A glutamine on a helix of the pullulanase C protein, from Gammaproteobacteria, was the busiest residue of this site: four side chains of the starting nanobody converged on it. Nothing here was measured in an experiment; the structures and the effects on binding were all computed.

The target sequence was: MKRLREQPQNILTYLSISPVLSGDKLLGYRLNPGKDASLFRQSGLQANDLAIALNGIDLRDQEQAQQALQNLADMTEITLTVEREGQRHDIAFALGDE

The starting nanobody was: AVQLQASGGGFVQPGGSLRLSCAASGFIFPFYSMGWFRQAPGKEREFVSYINGLASTTYYEDSVKGRFTISRDNSKNTVYLQMNSLRAEDTATYYCAASLSYSPRKFRGLVDYWGQGTQVTVSS

In silico complex, binder last:
Amino acid sequence: MKRLREQPQNILTYLSISPVLSGDKLLGYRLNPGKDASLFRQSGLQANDLAIALNGIDLRDQEQAQQALQNLADMTEITLTVEREGQRHDIAFALGDE
Amino acid sequence: AVQLQASGGGFVQPGGSLRLSCAASGFIFPFYSMGWFRQAPGKEREFVSYINGLASTTYYEDSVKGRFTISRDNSKNTVYLQMNSLRAEDTATYYCAASLSYSPRKFRGLVDYWGQGTQVTVSS
């Protein structure tokens, strides 16, 4: 997982990430394929999934989310919790293999 | 390493215009709301403008409303501040800032990353 550890912004090649708000309240992050759709083809993600947690950490809690995002480069595997059609799905990703 | 590099400052006469840019790297830019603050010598750093991650909500300090426009380009990881009708009281170092907060009110107290700043000097 050399590219993500060194430059976490490289995930944006694979993911389009947009916040979803109700007024000033963050509801989560809408995920869609980036320029390279391979992550979506190789994972259980579907277009318009709403990311709400990373490794069990609520992404809508800004202080906890900041810590989780800072630590992302050091992880070999992450679990993303998304909402899809009113149901939650946990999707695991392997990071950092050659 | 996280970097917020502001540029575009300079010397300008009253009534002039400048466009500030802030290029971000080292973090996942679409997660973050962005804003600008400024600090004149001997004064506290004050809020200037805010834009959320969608660019759907902008907010301005009253003294700059109608003169300054914040925007962002997530494809370039950059936030901008277009400053028109500049006045002597706008003289300050301008800092860009990033926060996961999506409330303009909370943004002022919850900045996660600060830029180095760029000098704006308005004088005749």

With both chains numbered sequentially, not by an antibody scheme, that glutamine was target Q66. Binder Y32 and Y113 hydrogen-bonded to it, while L100 and D112 lay against it. Elsewhere, CDR1 covered a largely nonpolar surface formed by target P8, I11, L12, I17, Y29 and L69, and binder L54 and Y102 between them reached target strand residues P19, L21 and L26. Each variant was made from and compared with the template, the best design up to that point.

The first variant combined F27→S, P30→L and F31→V in CDR1. F27 had grazed target Q9, P30 had rested on target L12 and I17, and F31 on target I17, Y29 and L69. Together they were predicted to diminish binding sharply. No reliable pose emerged, and no single substitution could be blamed.

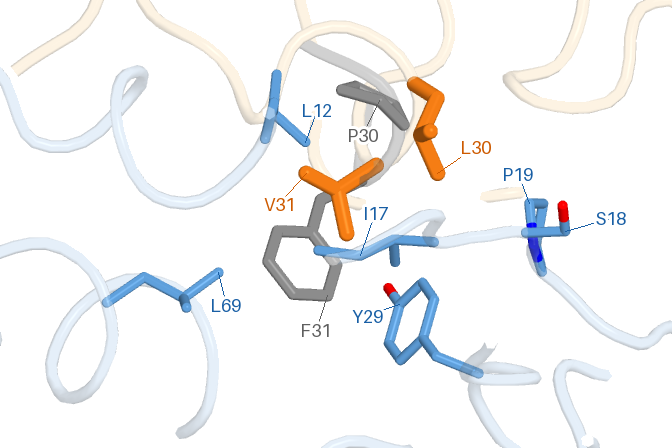
P30→L and F31→V laid onto the template's pose near target L12, I17, Y29 and L69, with old side chains gray, new ones orange and target residues blue. Each close-up shows one of several predicted models, with close polar atoms joined by dashes; the description keeps to bonds found in a majority of the models.

Y32→E replaced the CDR1 tyrosine that leaned on target Q66 and hydrogen-bonded to it. This was predicted to diminish binding greatly, and the complex could not be modelled with confidence. A short, charged side chain probably could not stand in for the ring and its hydroxyl.

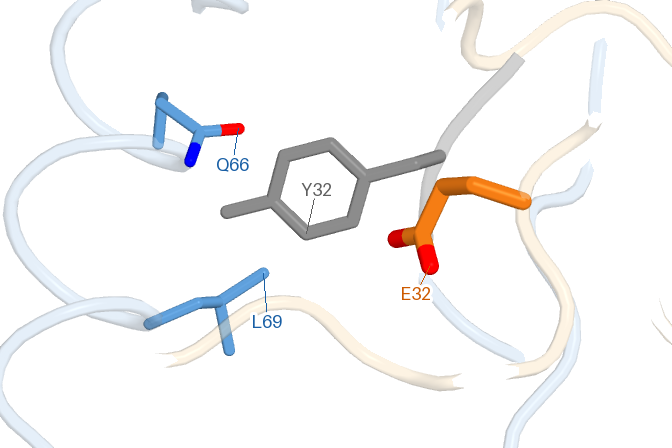
Y32→E beside target Q66 and L69.

In CDR3, L110→K changed a leucine with no steady target contact. The substitution was predicted to boost binding and entered the template. The lysine lay against target E63, so it may have helped by complementing that charge, or simply by replacing a greasy side chain near a polar surface.

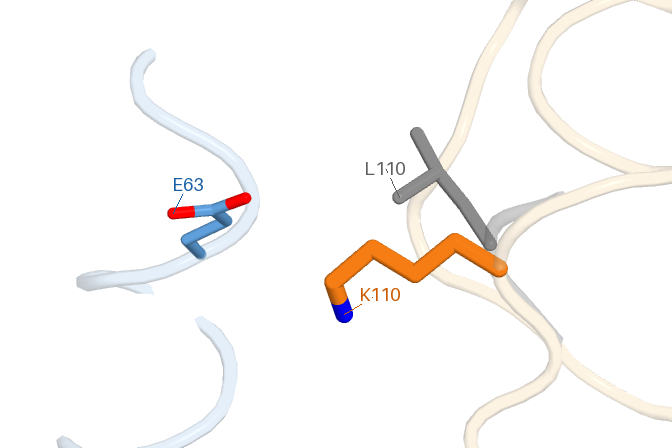
L110→K beside target E63.

F31→I exchanged the CDR1 ring on target I17, Y29 and L69 for a smaller, branched side chain. It was predicted to boost binding and was carried forward. Isoleucine kept I17 and Y29 but gave up L69, and binder P30 lost target I17. Fewer contacts hardly explained a gain, although the smaller residue may have fitted with less strain.

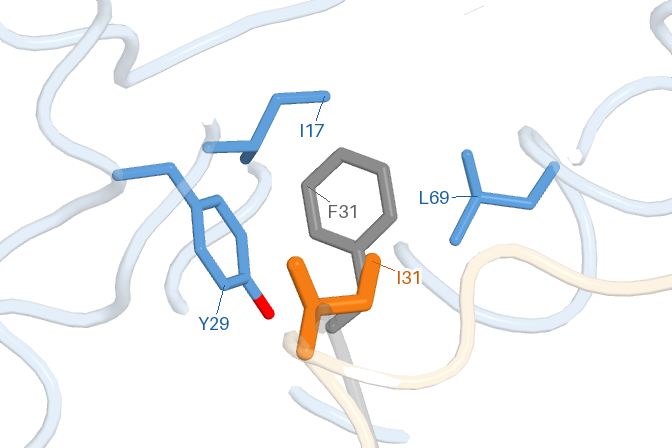
F31→I among target I17, Y29 and L69.

Next came Y102→L, at the CDR3 tyrosine spanning target P19, L21 and L26. It was predicted to diminish binding. Leucine held L21 and L26 but missed P19, and binder S103 came away from target D24, suggesting that this patch needed the ring's reach.

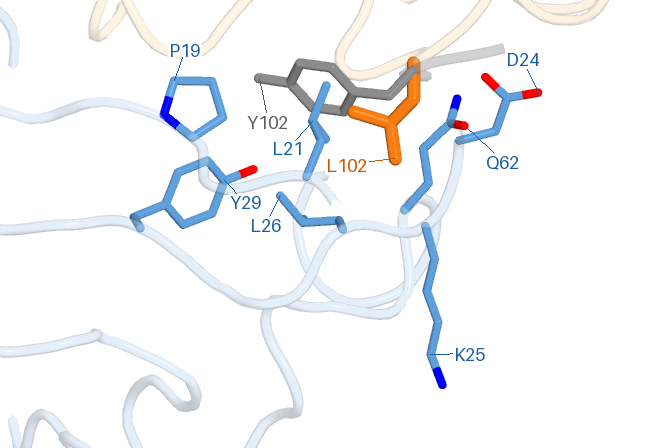
Y102→L with target P19, L21, D24 and L26.

Another variant joined Y102→L, at that same patch, to F27→V and P104→E. F27 had brushed target P8 and Q9, and P104 target D24. The trio was predicted to diminish binding. L102 again missed target P19, V27 only grazed Q9, and E104 had no steady partner. The change at 102 could have accounted for the result by itself.

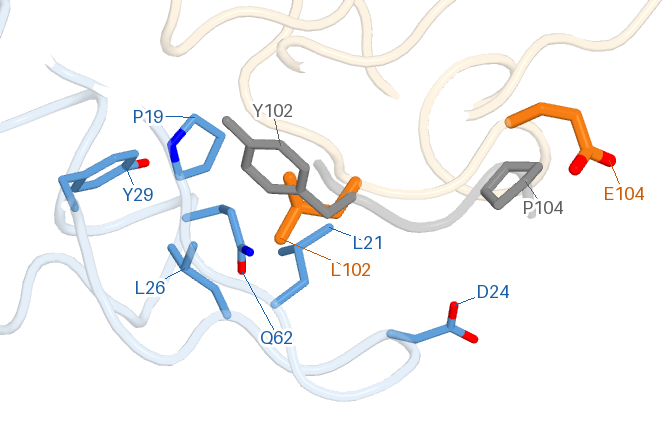
Y102→L and P104→E near target P19, L21, D24 and L26.

I31→Y put an aromatic ring where isoleucine met target I17 and Y29. Predicted binding diminished sharply, with no dependable pose. Since phenylalanine had also fared worse than isoleucine, space was probably limited, and an added hydroxyl may have been hard to bury.

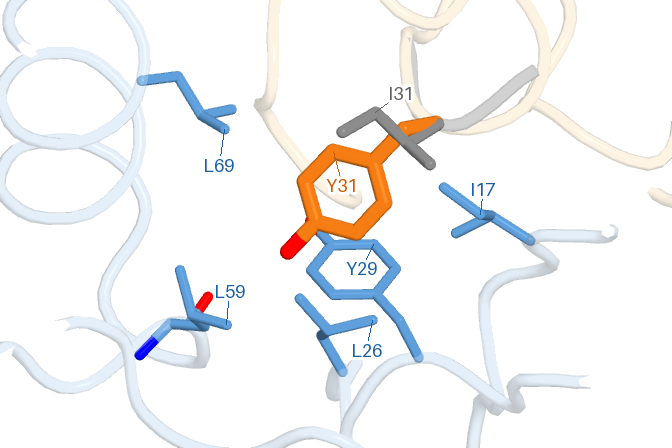
I31→Y laid onto the template's pose near target I17, Y29 and L69.

K110→S shortened the binder side chain lying against target E63. Predicted binding was essentially unchanged, and the template kept lysine. Serine made a backbone hydrogen bond with target Q62 instead. A positive charge therefore seemed dispensable, and the earlier gain may have owed more to trading leucine for something polar.

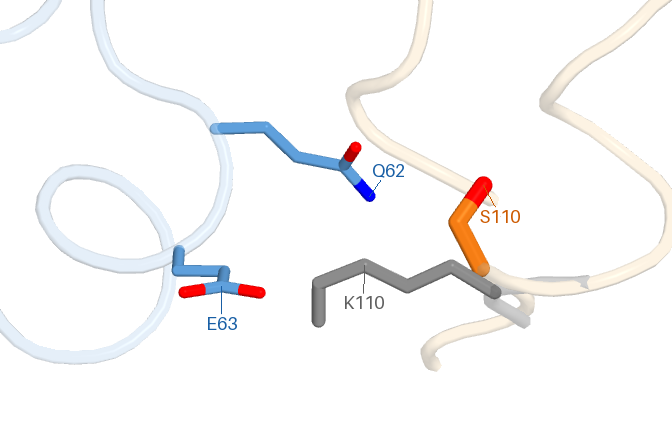
K110→S beside target Q62 and E63.

D112→Q altered the CDR3 aspartate resting on target Q66. It left predicted binding about the same and was not kept. The new glutamine hydrogen-bonded to Q66, but binder Y32 and Y113 lost their bonds to it, and K110 left target E63. Gains and losses apparently cancelled.

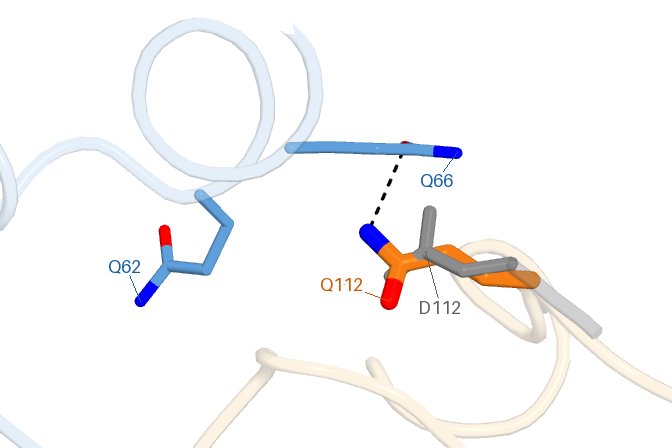
D112→Q beside target Q62 and Q66.

I28→T, L54→I and S101→Q involved all three CDRs. I28 had nestled against target P8, I11 and L12, L54 had lain on target P19 and L21, and S101 had skimmed target Q62. The set was predicted to diminish binding greatly and gave no trustworthy pose. A polar threonine on that nonpolar patch was a plausible cause, but it was never tested alone.

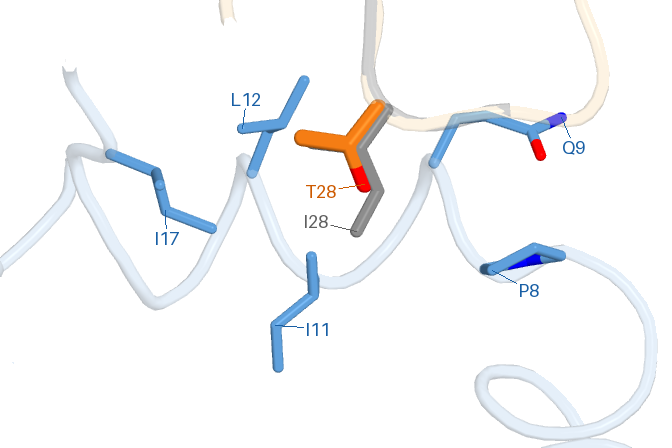
I28→T laid onto the template's pose near target P8, I11 and L12.

With P30→F, a large ring replaced the CDR1 proline resting on target L12. Binding was predicted to diminish steeply. There was no reliable pose to inspect, but the added bulk may have crowded the loop against the target.

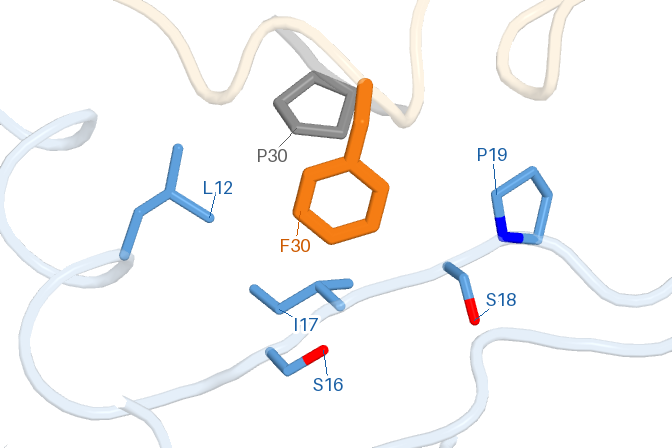
P30→F laid onto the template's pose near target L12, I17 and P19.

P30→N, G53→P and P104→V came together. P30 had sat on target L12, G53 in CDR2 had lacked a steady contact, and P104 had grazed target D24. This variant was predicted to boost binding and became the template. N30 lightly touched target L12, I17 and P19, P53 settled on P19, and V104 had no lasting contact. Binder Y102 also gained a hydrogen bond to target Y29 and a contact with Q62. Proline may have stiffened CDR2 while adding nonpolar surface, though the credit could not be divided.

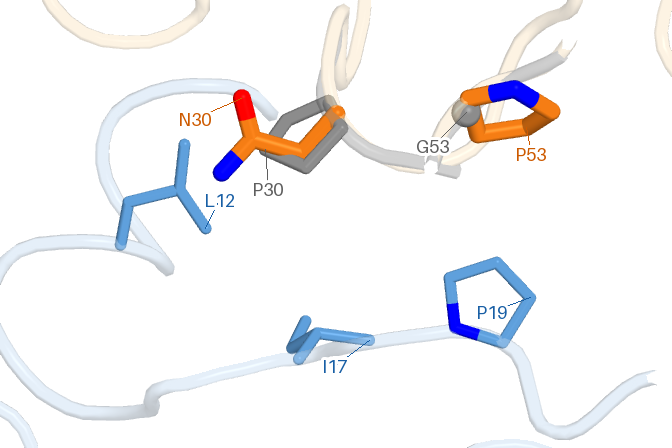
P30→N and G53→P with target L12, I17 and P19.

Y113→L replaced the CDR3 tyrosine that both touched and hydrogen-bonded to target Q66. The change was predicted to diminish binding. Leucine only skimmed target Q66 and Q70, while binder L54 lost target P19 and binder Y102 lost target Q62. The tyrosine may thus have helped seat the wider interface.

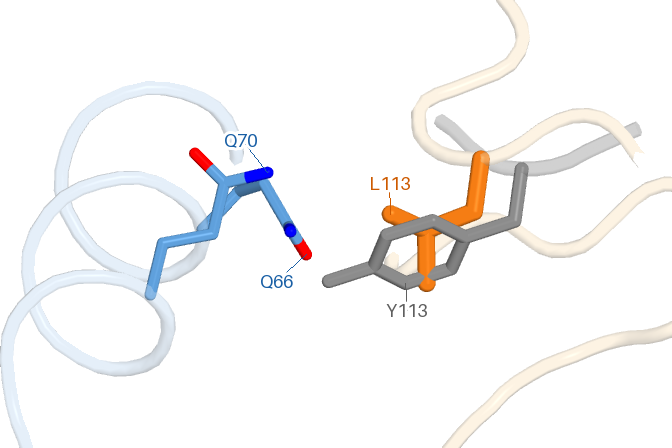
Y113→L beside target Q66 and Q70.

G109→S added a small side chain at a CDR3 position with no steady target contact. Predicted binding held about level, and the template stayed as it was. Serine found no partner either, which probably explained the indifference.

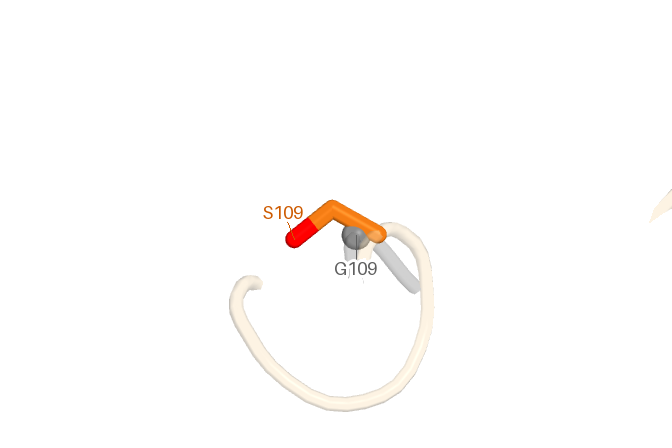
G109→S, with no target residue close enough to be drawn.

I28→H, Y32→Q and L54→Y changed the binder's contacts with the target's P8, I11 and L12 patch, with Q66 and with P19, respectively. The combination was predicted to diminish binding severely. H28 lay on target L12 and I17 instead, Q32 had no steady contact, and binder Y113 lost its hydrogen bond to Q66. Y54 covered target P19 and L21 and bonded to the P19 backbone, while binder D112 bonded to Q66. These additions apparently could not repay the disruption of CDR1.

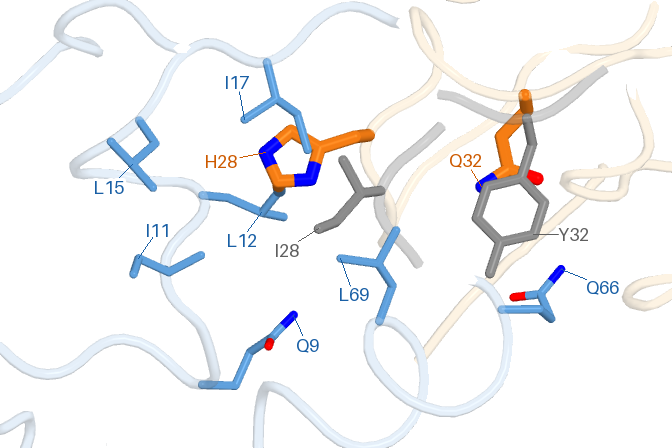
I28→H and Y32→Q near target I11, L12, I17 and Q66.

F27→W enlarged a CDR1 residue that had only brushed target P8 and Q9. It was predicted to diminish binding greatly. Tryptophan grazed target L12 and L69, and binder I31 gained target P19, but binder I28, Y32 and L54 lost their packing against target P8, Q66 and P19, respectively. Position 27 probably mattered through how it arranged its neighbours.

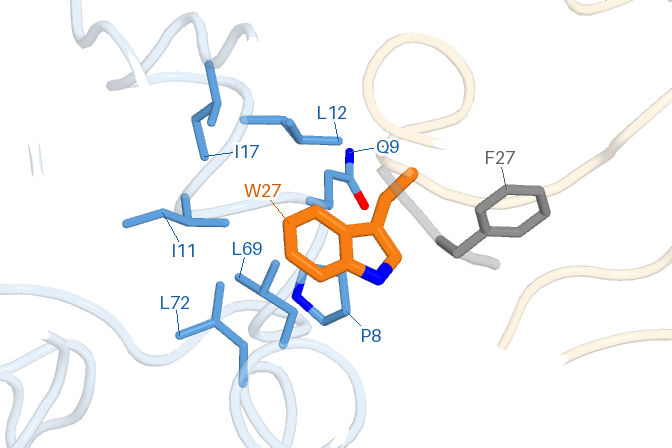
F27→W with target P8, Q9, L12 and L69.

Y32→F removed just the hydroxyl from the CDR1 tyrosine bonded to target Q66. Predicted binding diminished. The remaining ring made no steady contact, and binder I28 lost target P8, although L54 gained target L21. The hydroxyl probably helped hold the ring in place; losing its bond had been tolerated with D112→Q, where another bond to Q66 formed.

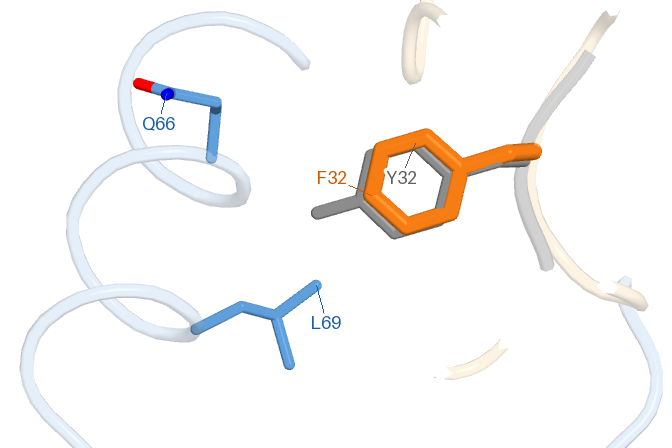
Y32→F beside target Q66 and L69.

N30→I and D112→G were then combined with Y32→F. N30 had skimmed target L12, I17 and P19, while Y32 and D112 had both engaged target Q66. The three were predicted to diminish binding sharply. I30 rested on L12, but F32 and G112 scarcely reached Q66. Weakening two of that glutamine's partners may explain a larger loss than with Y32→F alone, though I30 could have contributed.

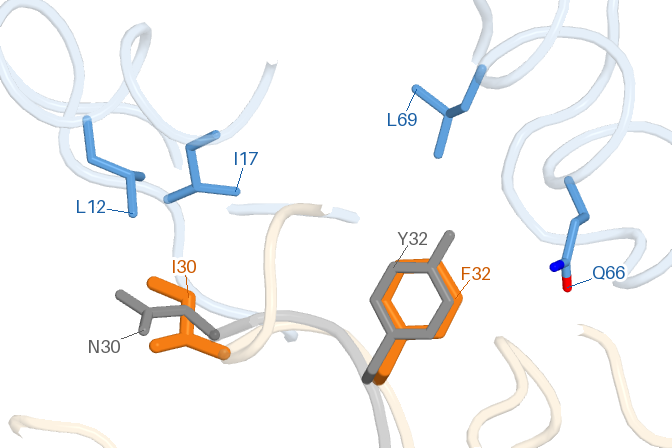
N30→I and Y32→F near target L12, I17 and Q66.

F27→D, N52→V and K110→R replaced binder residues that had, in turn, brushed target P8 and Q9, grazed L21 and lain against E63. This variant was predicted to diminish binding greatly. The pose shifted: R110 moved to target Q66, D27 grazed target L12, and V52 had no steady contact. Despite some new contacts elsewhere, binder I28 lost target P8 and I11, and I31 lost target Y29. A charge at 27 may have unsettled CDR1, but its effect was not isolated.

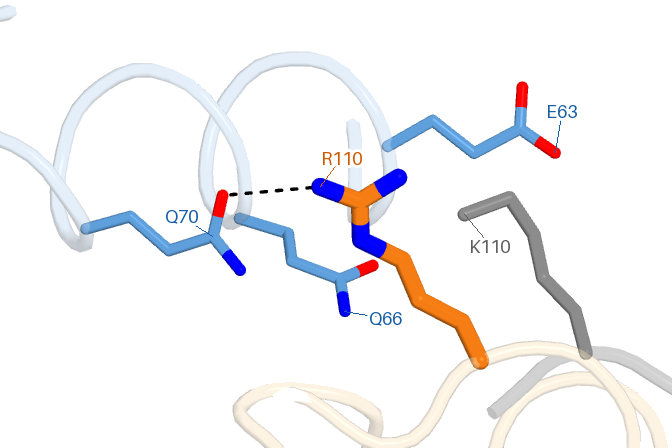
K110→R with target E63, Q66 and Q70.

The best design overall carried P30→N, F31→I, G53→P, P104→V and L110→K. Together these were predicted to boost binding greatly over the start, with a confidently modelled interface.

Its sequence was: AVQLQASGGGFVQPGGSLRLSCAASGFIFNIYSMGWFRQAPGKEREFVSYINPLASTTYYEDSVKGRFTISRDNSKNTVYLQMNSLRAEDTATYYCAASLSYSVRKFRGKVDYWGQGTQVTVSS

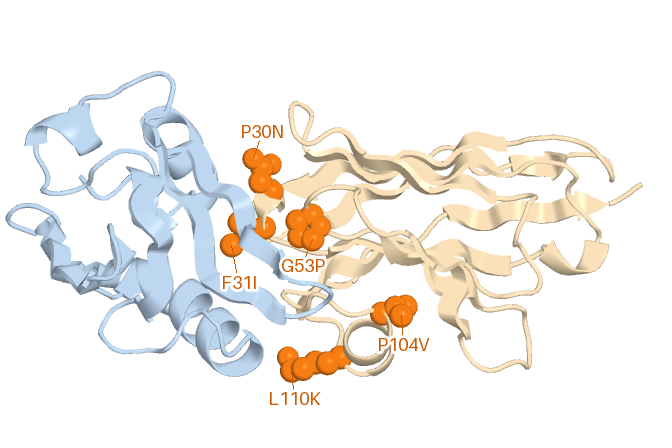
The whole final complex, with the target pale blue, the binder pale orange and side chains that differ from the start as orange spheres.

The predictions favored a binder that surrounded target Q66 with tyrosines at 32 and 113, supported by L100 and by aspartate or glutamine at 112. On the nonpolar surface they favored compact side chains: isoleucine at 28 against target P8, I11 and L12, isoleucine at 31 against target I17 and Y29, and P53 and L54 over target P19, although 28, 53 and 54 were never varied alone. Tyrosine at 102 suited target L21, L26 and Y29, and a polar residue at 110, lysine or serine, suited the region of target Q62 and E63. They argued against large rings at binder positions 30 and 31, against replacing F27 despite its faint contacts, and against giving up any of the three interface tyrosines.